Nanobody design against a lasso peptide biosynthesis PqqD family chaperone

Target sequence: MLKPSPHVVLTKSQDAAVLLDKRSGSYYRLNPLAVAVYEGLAAGTSQEAVVEELQARFPDARERIEGDVARLIASLRSARLLADA

Starting nanobody, numbered sequentially along the chain: QVQLVESGGGLVQTGDSLRLSCAASGRTSSIYVMGWFRQAPGKERELVAAIDRDGRFTYYADFAKGRFTISRDNAKNMLYLRMSSLKPEDTAVYYCAASRSLLISSRPEDYNYWGQGTQVTVSS

Predicted complex (target, then binder):
């Protein structure tokens, strides 16, 4: 089960969502899909359930969502912004 | 496997504009995020601006907001930085960078490919 790393904080503003790594001071800008995925995982939702919820909300993008979410999660893991529980 | 080459740097005066270009070649299909970093003498390399593959999402450092514009032409494999209202504190070597990650990151270590840099000097 994937969850946010404990030293990472999400800050949302009018025109941006940013993950801050509090230990290094590094930051990462998230697009709206990335925010939805990150927040779902932070709430304890599985990757599969996040994909299903997004597919239900955005049926026109259904075919693309699973791949986009998988790639996003890979990027977050590579940056050590997510960890296995 | 990806080569990045910057151009367009030079000596300008306070208030001038300058456009930097970066040509990408090689296996460019693997590139998602591109961006510009800068490094002034004695300082760490810092993110100036970045843009995703589709050009839909950009990031600008606070010092760049309102003065700099990043853009990308995927058909030509070009990245641009238009800088206006230049100040002496913008003096630095500017580096083009590219990443295989979907995340726009402030960390230089998260970028897989780098140009050799182009000097921008802004005199008072």
């Amino acid at each position: 089960m994937l969850k946010p790393s404990p030293h990472v904080v999400l800050t949302k503003s009018q025109d941006a969502a940013v993950l801050l790594d509090k230990r290094s001071g590094s930051y990462y800008r998230l697009n709206p899909l990335a925010v939805a995925v990150y927040e779902g995982l932070a709430a304890g939702t599985s990757q599969e359930a996040v994909v299903e919820e997004l597919q239900a909300r955005f049926p026109d993008a259904r075919e693309r969502i699973e791949g986009d979410v998988a790639r996003l999660i890979a990027s977050l893991r590579s940056a050590r912004l997510l960890a296995d529980a | 496997q990806v080569q990045l080459v910057e151009s367009g740097g030079g000596l300008v005066q306070t208030g001038d504009s300058l456009r930097l270009s970066c040509a990408a070649s090689g296996r460019t299909s693997s590139i998602y995020v591109m961006g510009w970093f800068r490094q002034a003498p004695g300082k760490e390399r810092e993110l100036v601006a970045a843009i995703d593959r589709d050009g839909r999402f950009t990031y600008y450092a606070d010092f760049a907001k309102g003065r700099f514009t990043i853009s990308r032409d995927n058909a030509k494999n070009m990245l641009y930085l238009r800088m206006s209202s230049l100040k002496p504190e913008d003096t630095a070597v500017y580096y083009c960078a590219a990443s295989r990650s979907l995340l726009i990151s402030s960390r230089p270590e998260d970028y897989n490919y780098w140009g050799q840099g182009t000097q921008v000097t802004v005199s008072s």

Every structure and binding effect described here was predicted by computation rather than measured.

Trial 1. For S101L, predicted binding to the target was higher than for the starting design. In the binder's CDR3 loop, Ser101 had only grazed Ser75 on a target helix, whereas leucine packed against it, probably burying more surface. This variant became the reference, the design on which the next mutation was made.

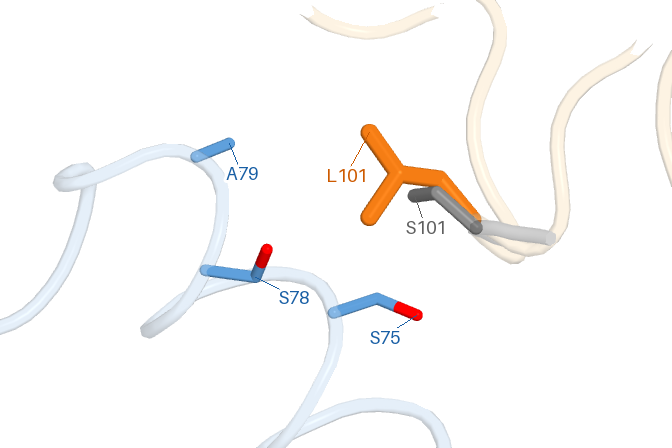
S101L beside target Ser75, Ser78 and Ala79, with the old side chain gray, the new one orange and target residues blue. Each close-up shows one of several predicted models, with close polar atoms joined by dashes; a bond that most other predictions lack is treated as absent in the text.

Trial 2. The S105T form of the binder was predicted to grip the target less tightly. Both side chains rested on target Tyr28, while Phe57 in the binder's CDR2 traded contact with target Arg29 for Pro32. A branched residue may have fitted this CDR3 site poorly. Ser105 stayed.

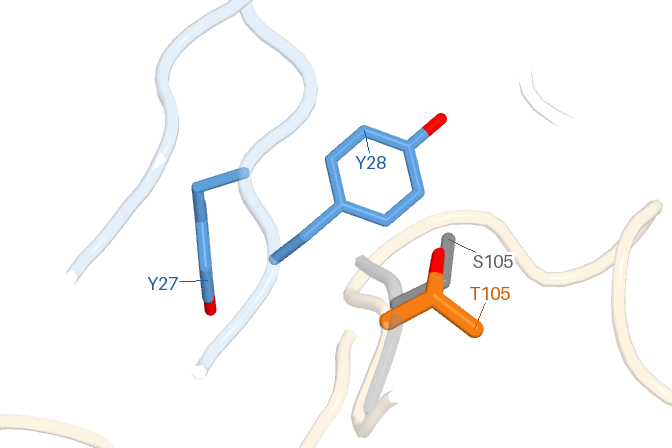
S105T with target Tyr27 and Tyr28.

Trial 3. With L103R, the binder was expected to bind far less strongly. Its CDR3 Leu103 had lain against target Tyr28, Ser75 and Leu76, and the variant could not be placed reliably. That largely nonpolar patch between strand and helix probably could not accommodate a long, charged side chain. The reference stood.

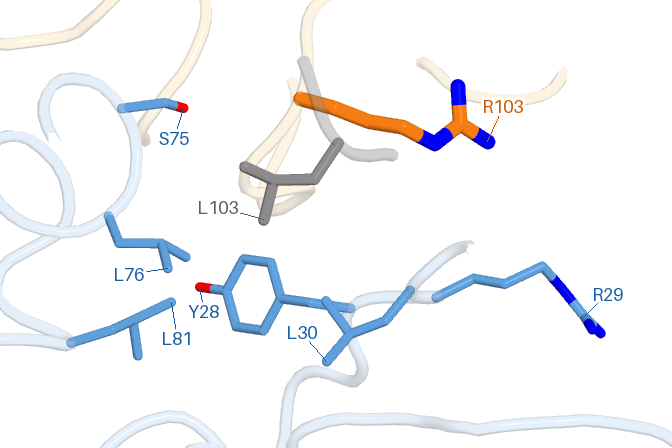
L103R among target Tyr28, Leu30, Ser75 and Leu76.

Trial 4. For F57Q with R107H, computed binding was about steady. Binder Phe57 had covered target Arg29, Leu30 and Asn31, of which glutamine reached only Asn31. In CDR3, His107 leaned on target Ser26 as arginine had. Both positions seemed tolerant, but neither mutation was kept.

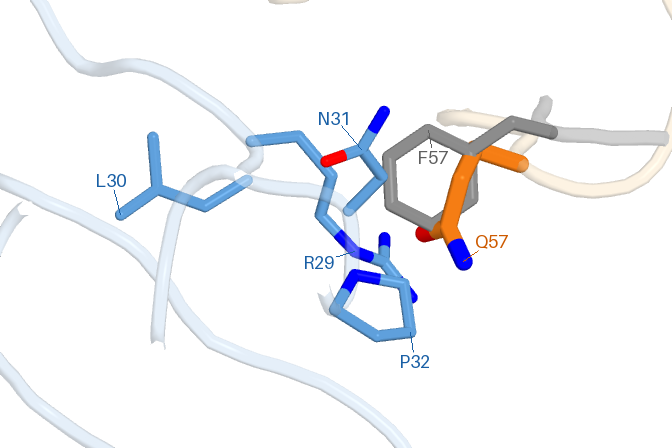
F57Q near target Arg29, Leu30, Asn31 and Pro32.

Trial 5. The form carrying I104P and R107A had a far weaker predicted grip and was discarded. Binder Ile104 had made a backbone-to-backbone hydrogen bond with target Arg29, and binder Arg107 had touched target Ser26. No dependable complex emerged. Proline lacks an amide hydrogen and constrains the backbone, making it the likelier cause, though it was not tested alone.

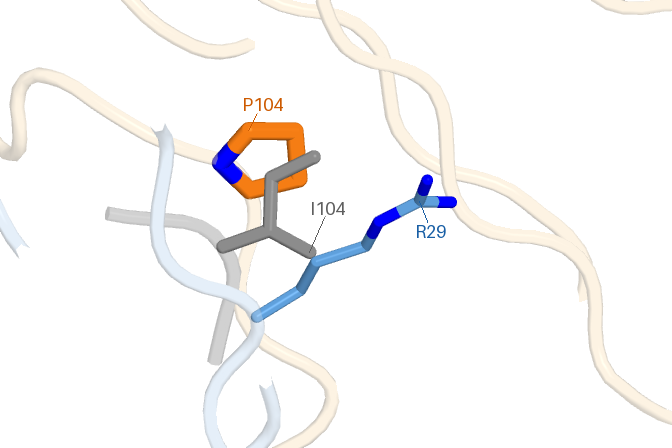
I104P laid onto the earlier design's pose, beside target Arg29.

Trial 6. With L101Q and L103Y, the binder was modelled to bind less strongly. Its Gln101 only brushed target Ser75, where leucine had packed. Its Tyr103 kept the old contacts, added target Leu30 and Leu72, and hydrogen-bonded to the Ser75 backbone. However, hydrogen bonds from binder Leu102 to target Ser75 and binder Asp110 to target Tyr28 disappeared, perhaps because the bulky ring displaced the loop. Both mutations were dropped.

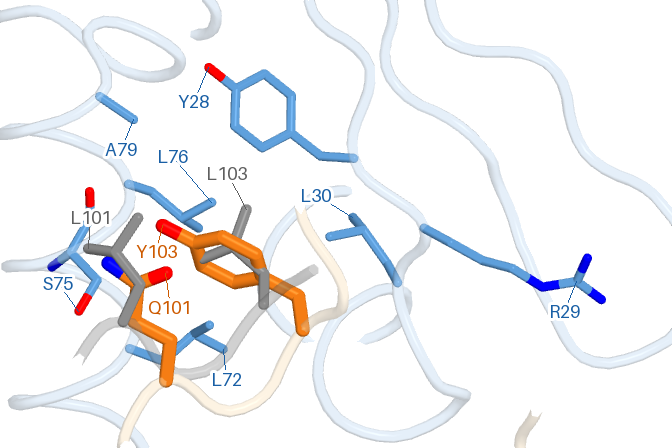
L101Q and L103Y with target Tyr28, Leu30, Leu72, Ser75 and Leu76.

Trial 7. For L102E with S106K, predicted binding was far lower. In CDR3, Leu102 had rested on target Arg71 and Leu72, and Ser106 had paired with the backbone of target Tyr27. The variant had no trustworthy binding geometry, so contacts could not show which new charge mattered. The reference was unchanged.

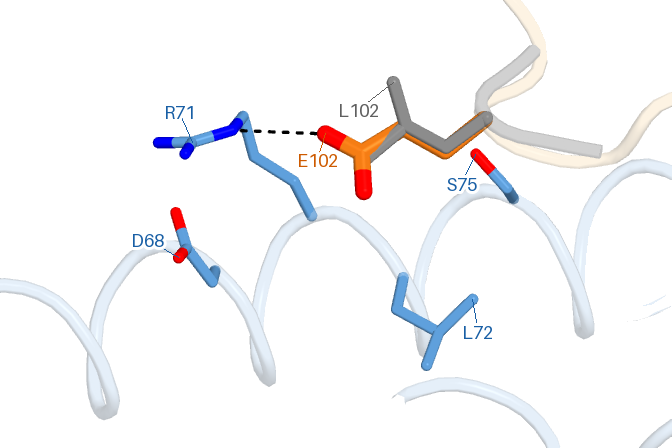
L102E near target Asp68, Arg71, Leu72 and Ser75.

Trial 8. The form combining L102E and S105A gripped more tightly in the prediction and became the reference. Binder Glu102 formed a salt bridge with target Arg71 and kept its backbone bond to Ser75, while binder Ala105 sat on target Tyr28 as serine had. Binder Arg107 and Asp110 gained hydrogen bonds to target Ser24 and Ser26, respectively, although binder Tyr59 lost hold of target Tyr27. The charge pairing plausibly helped, but neither mutation was isolated. The previous loss now pointed to S106K or its combination with L102E.

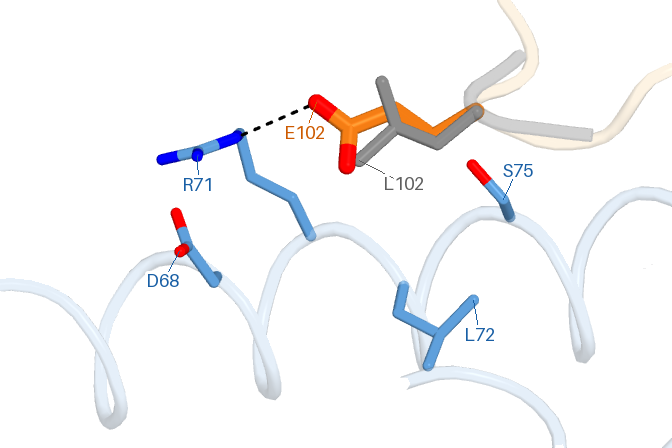
L102E with target Asp68, Arg71, Leu72 and Ser75.

Trial 9. With S106Q and R107K, the binder was expected to bind more strongly. Its Gln106 preserved the backbone pairing with target Tyr27 and also reached Arg29, which might suit a neutral amide better than the lysine tried earlier. Its Lys107 lay on target Gly25 and Tyr27, whereas arginine had touched Gly25 and Ser26 and bonded to the Ser24 backbone. Both mutations were carried forward, their separate shares unknown.

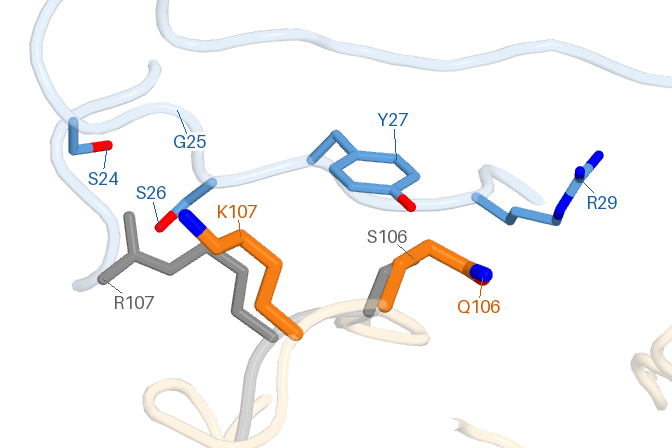
S106Q and R107K along target Ser24, Gly25, Ser26, Tyr27 and Arg29.

Trial 10. For L103A, computed binding was higher. Alanine gave up leucine's packing on target Tyr28, Ser75 and Leu76 and only skimmed Tyr28, Arg29 and Leu30. Meanwhile binder Leu101 gained target Tyr28, Leu76 and Ala79, suggesting that the smaller neighbour let it settle into the nonpolar patch. This became the reference.

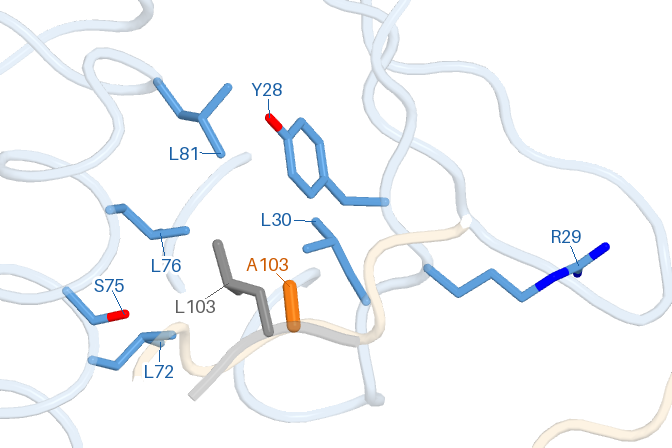
L103A among target Tyr28, Arg29, Leu30, Ser75 and Leu76.

Trial 11. The form with L101F and I104V was predicted to grip far less tightly. Binder Phe101 retained leucine's contacts and added target Leu81, and binder Val104 kept the backbone bond to target Arg29. Binder Tyr32 gained target Arg71, but binder Glu102 lost its packing and backbone bond with target Ser75. Crowding by the ring was possible, although the contacts did not fully explain so large a drop. Neither mutation was retained.

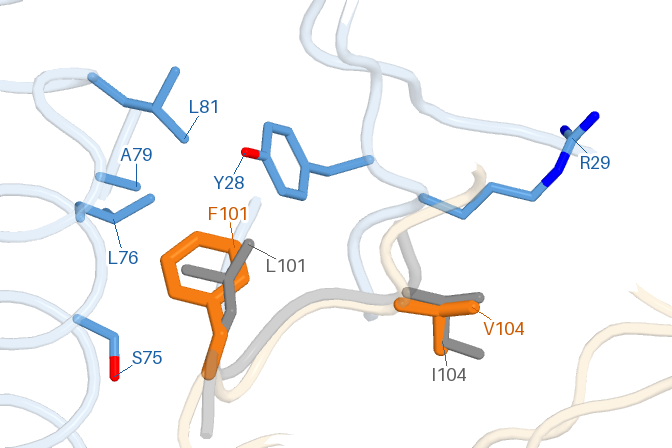
L101F and I104V with target Tyr28, Arg29, Ser75 and Leu81.

Trial 12. With K107R, the binder was expected to bind about as strongly. In this comparison both residues bonded to the backbone of target Ser24 and lay against Ser26 and Tyr27, with arginine also touching Gly25. The two long, basic side chains appeared interchangeable, and Lys107 stayed.

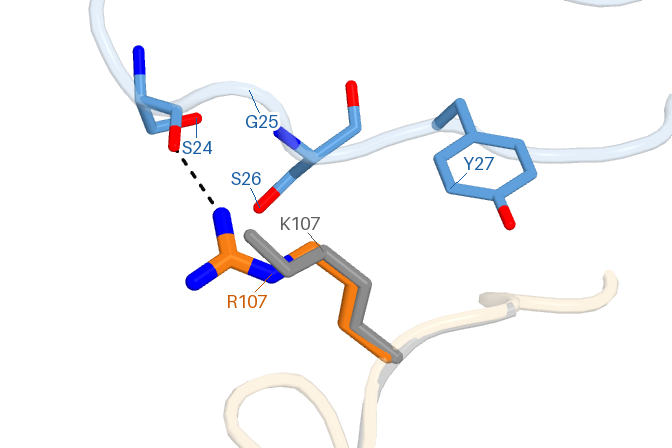
K107R beside target Ser24, Gly25, Ser26 and Tyr27.

Trial 13. For L101N, modelled binding was lower. Asparagine still met target Tyr28 and Ser75 but lost Leu76 and Ala79. A polar amide was presumably a poor partner for those nonpolar side chains, and the reference kept Leu101.

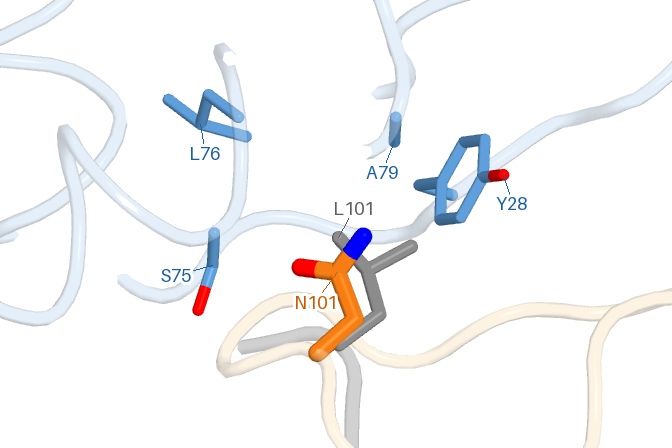
L101N with target Tyr28, Ser75, Leu76 and Ala79.

Trial 14. The form bearing F57Y and A103M had much the same predicted grip. Binder Tyr57 held target Leu30 and Asn31 but lost Arg29. Binder Met103 filled out against target Tyr28, Leu30, Leu72, Ser75 and Leu76, while binder Leu101 lost its own contact with Leu76. Gains and losses may have cancelled, and the reference stood.

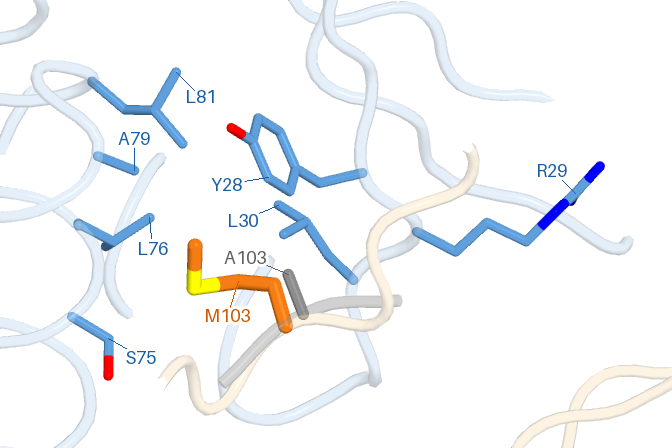
A103M among target Tyr28, Leu30, Ser75 and Leu76.

Trial 15. With F57P and E102R, the binder was predicted to bind far less strongly, and no reliable arrangement was found. Arginine replaced the binder glutamate paired with target Arg71, probably turning attraction into repulsion. Proline removed the ring that had covered target Arg29 to Asn31 and may have distorted CDR2. Either could have been responsible, and both were dropped.

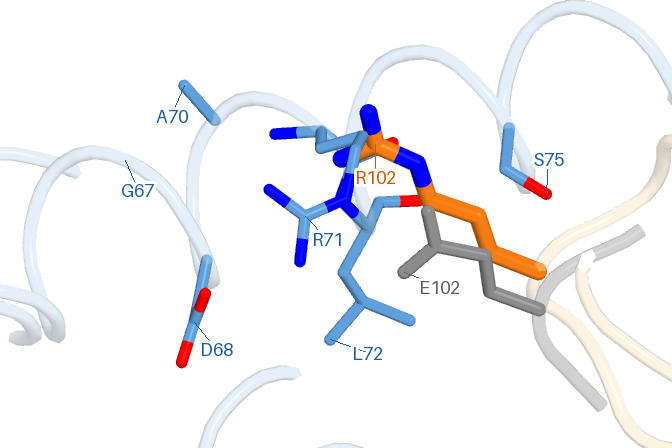
E102R laid onto the earlier design's pose, near target Asp68, Arg71, Leu72 and Ser75.

Trial 16. For I104E, predicted binding was far lower. Binder Ile104 had paired with the backbone of target Arg29, and the variant could not be positioned with confidence, despite that arginine's opposite charge. Isoleucine may have supported the loop's shape in a way glutamate could not, but the contacts left this open. Ile104 stayed.

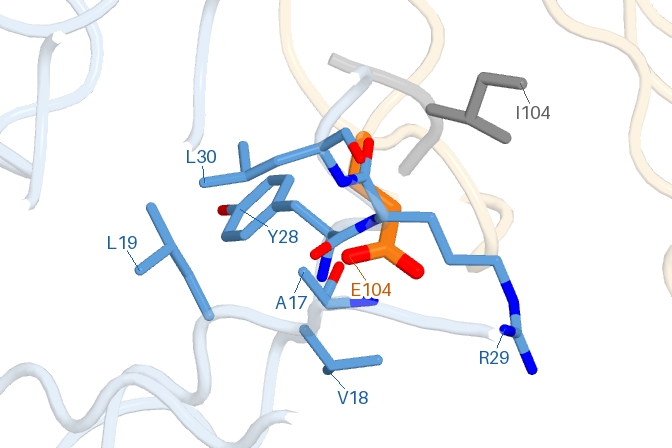
I104E laid onto the earlier design's pose, near target Leu19, Tyr28, Arg29 and Leu30.

The best design was the reference from trial 10, carrying S101L, L102E, L103A, S105A, S106Q and R107K. Its predicted binding was far better than that of the starting nanobody, and its interface was modelled with confidence.

Final sequence: QVQLVESGGGLVQTGDSLRLSCAASGRTSSIYVMGWFRQAPGKERELVAAIDRDGRFTYYADFAKGRFTISRDNAKNMLYLRMSSLKPEDTAVYYCAASRLEAIAQKPEDYNYWGQGTQVTVSS

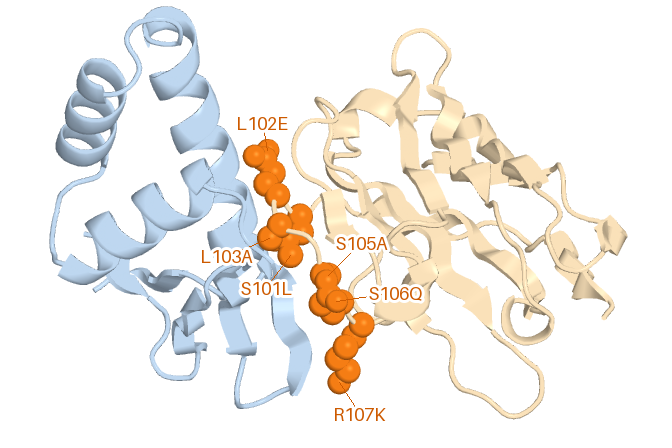
The whole final complex, with the target pale blue, the binder pale orange and side chains that differ from the start as orange spheres.

The predictions favored a CDR3 that paired with the target's strand while reaching onto its helix. Binder Ile104 and Gln106 supplied backbone bonds to target Arg29 and Tyr27, with a small Ala105 between them on target Tyr28. On the helix, the preferred binder residues were an aliphatic Leu101 against target Leu76 and Ala79, given room by Ala103, and an acidic Glu102 opposite target Arg71. At the edges, binder Phe57 covered target Arg29 to Asn31, and binder Lys107 and Asp110 bonded to target Ser24 and Ser26. Positions 57 and 107 accepted some variation.

As single changes to the binder, the predictions disfavored asparagine at 101, arginine at 103, glutamate at 104 and threonine at 105. Paired mutations also cast suspicion on aromatic rings at 101 or 103, positive charge at 102 or 106, and proline at 57 or 104. Extra packing did not improve predicted binding when the backbone bond from binder position 102 to target Ser75 was lost.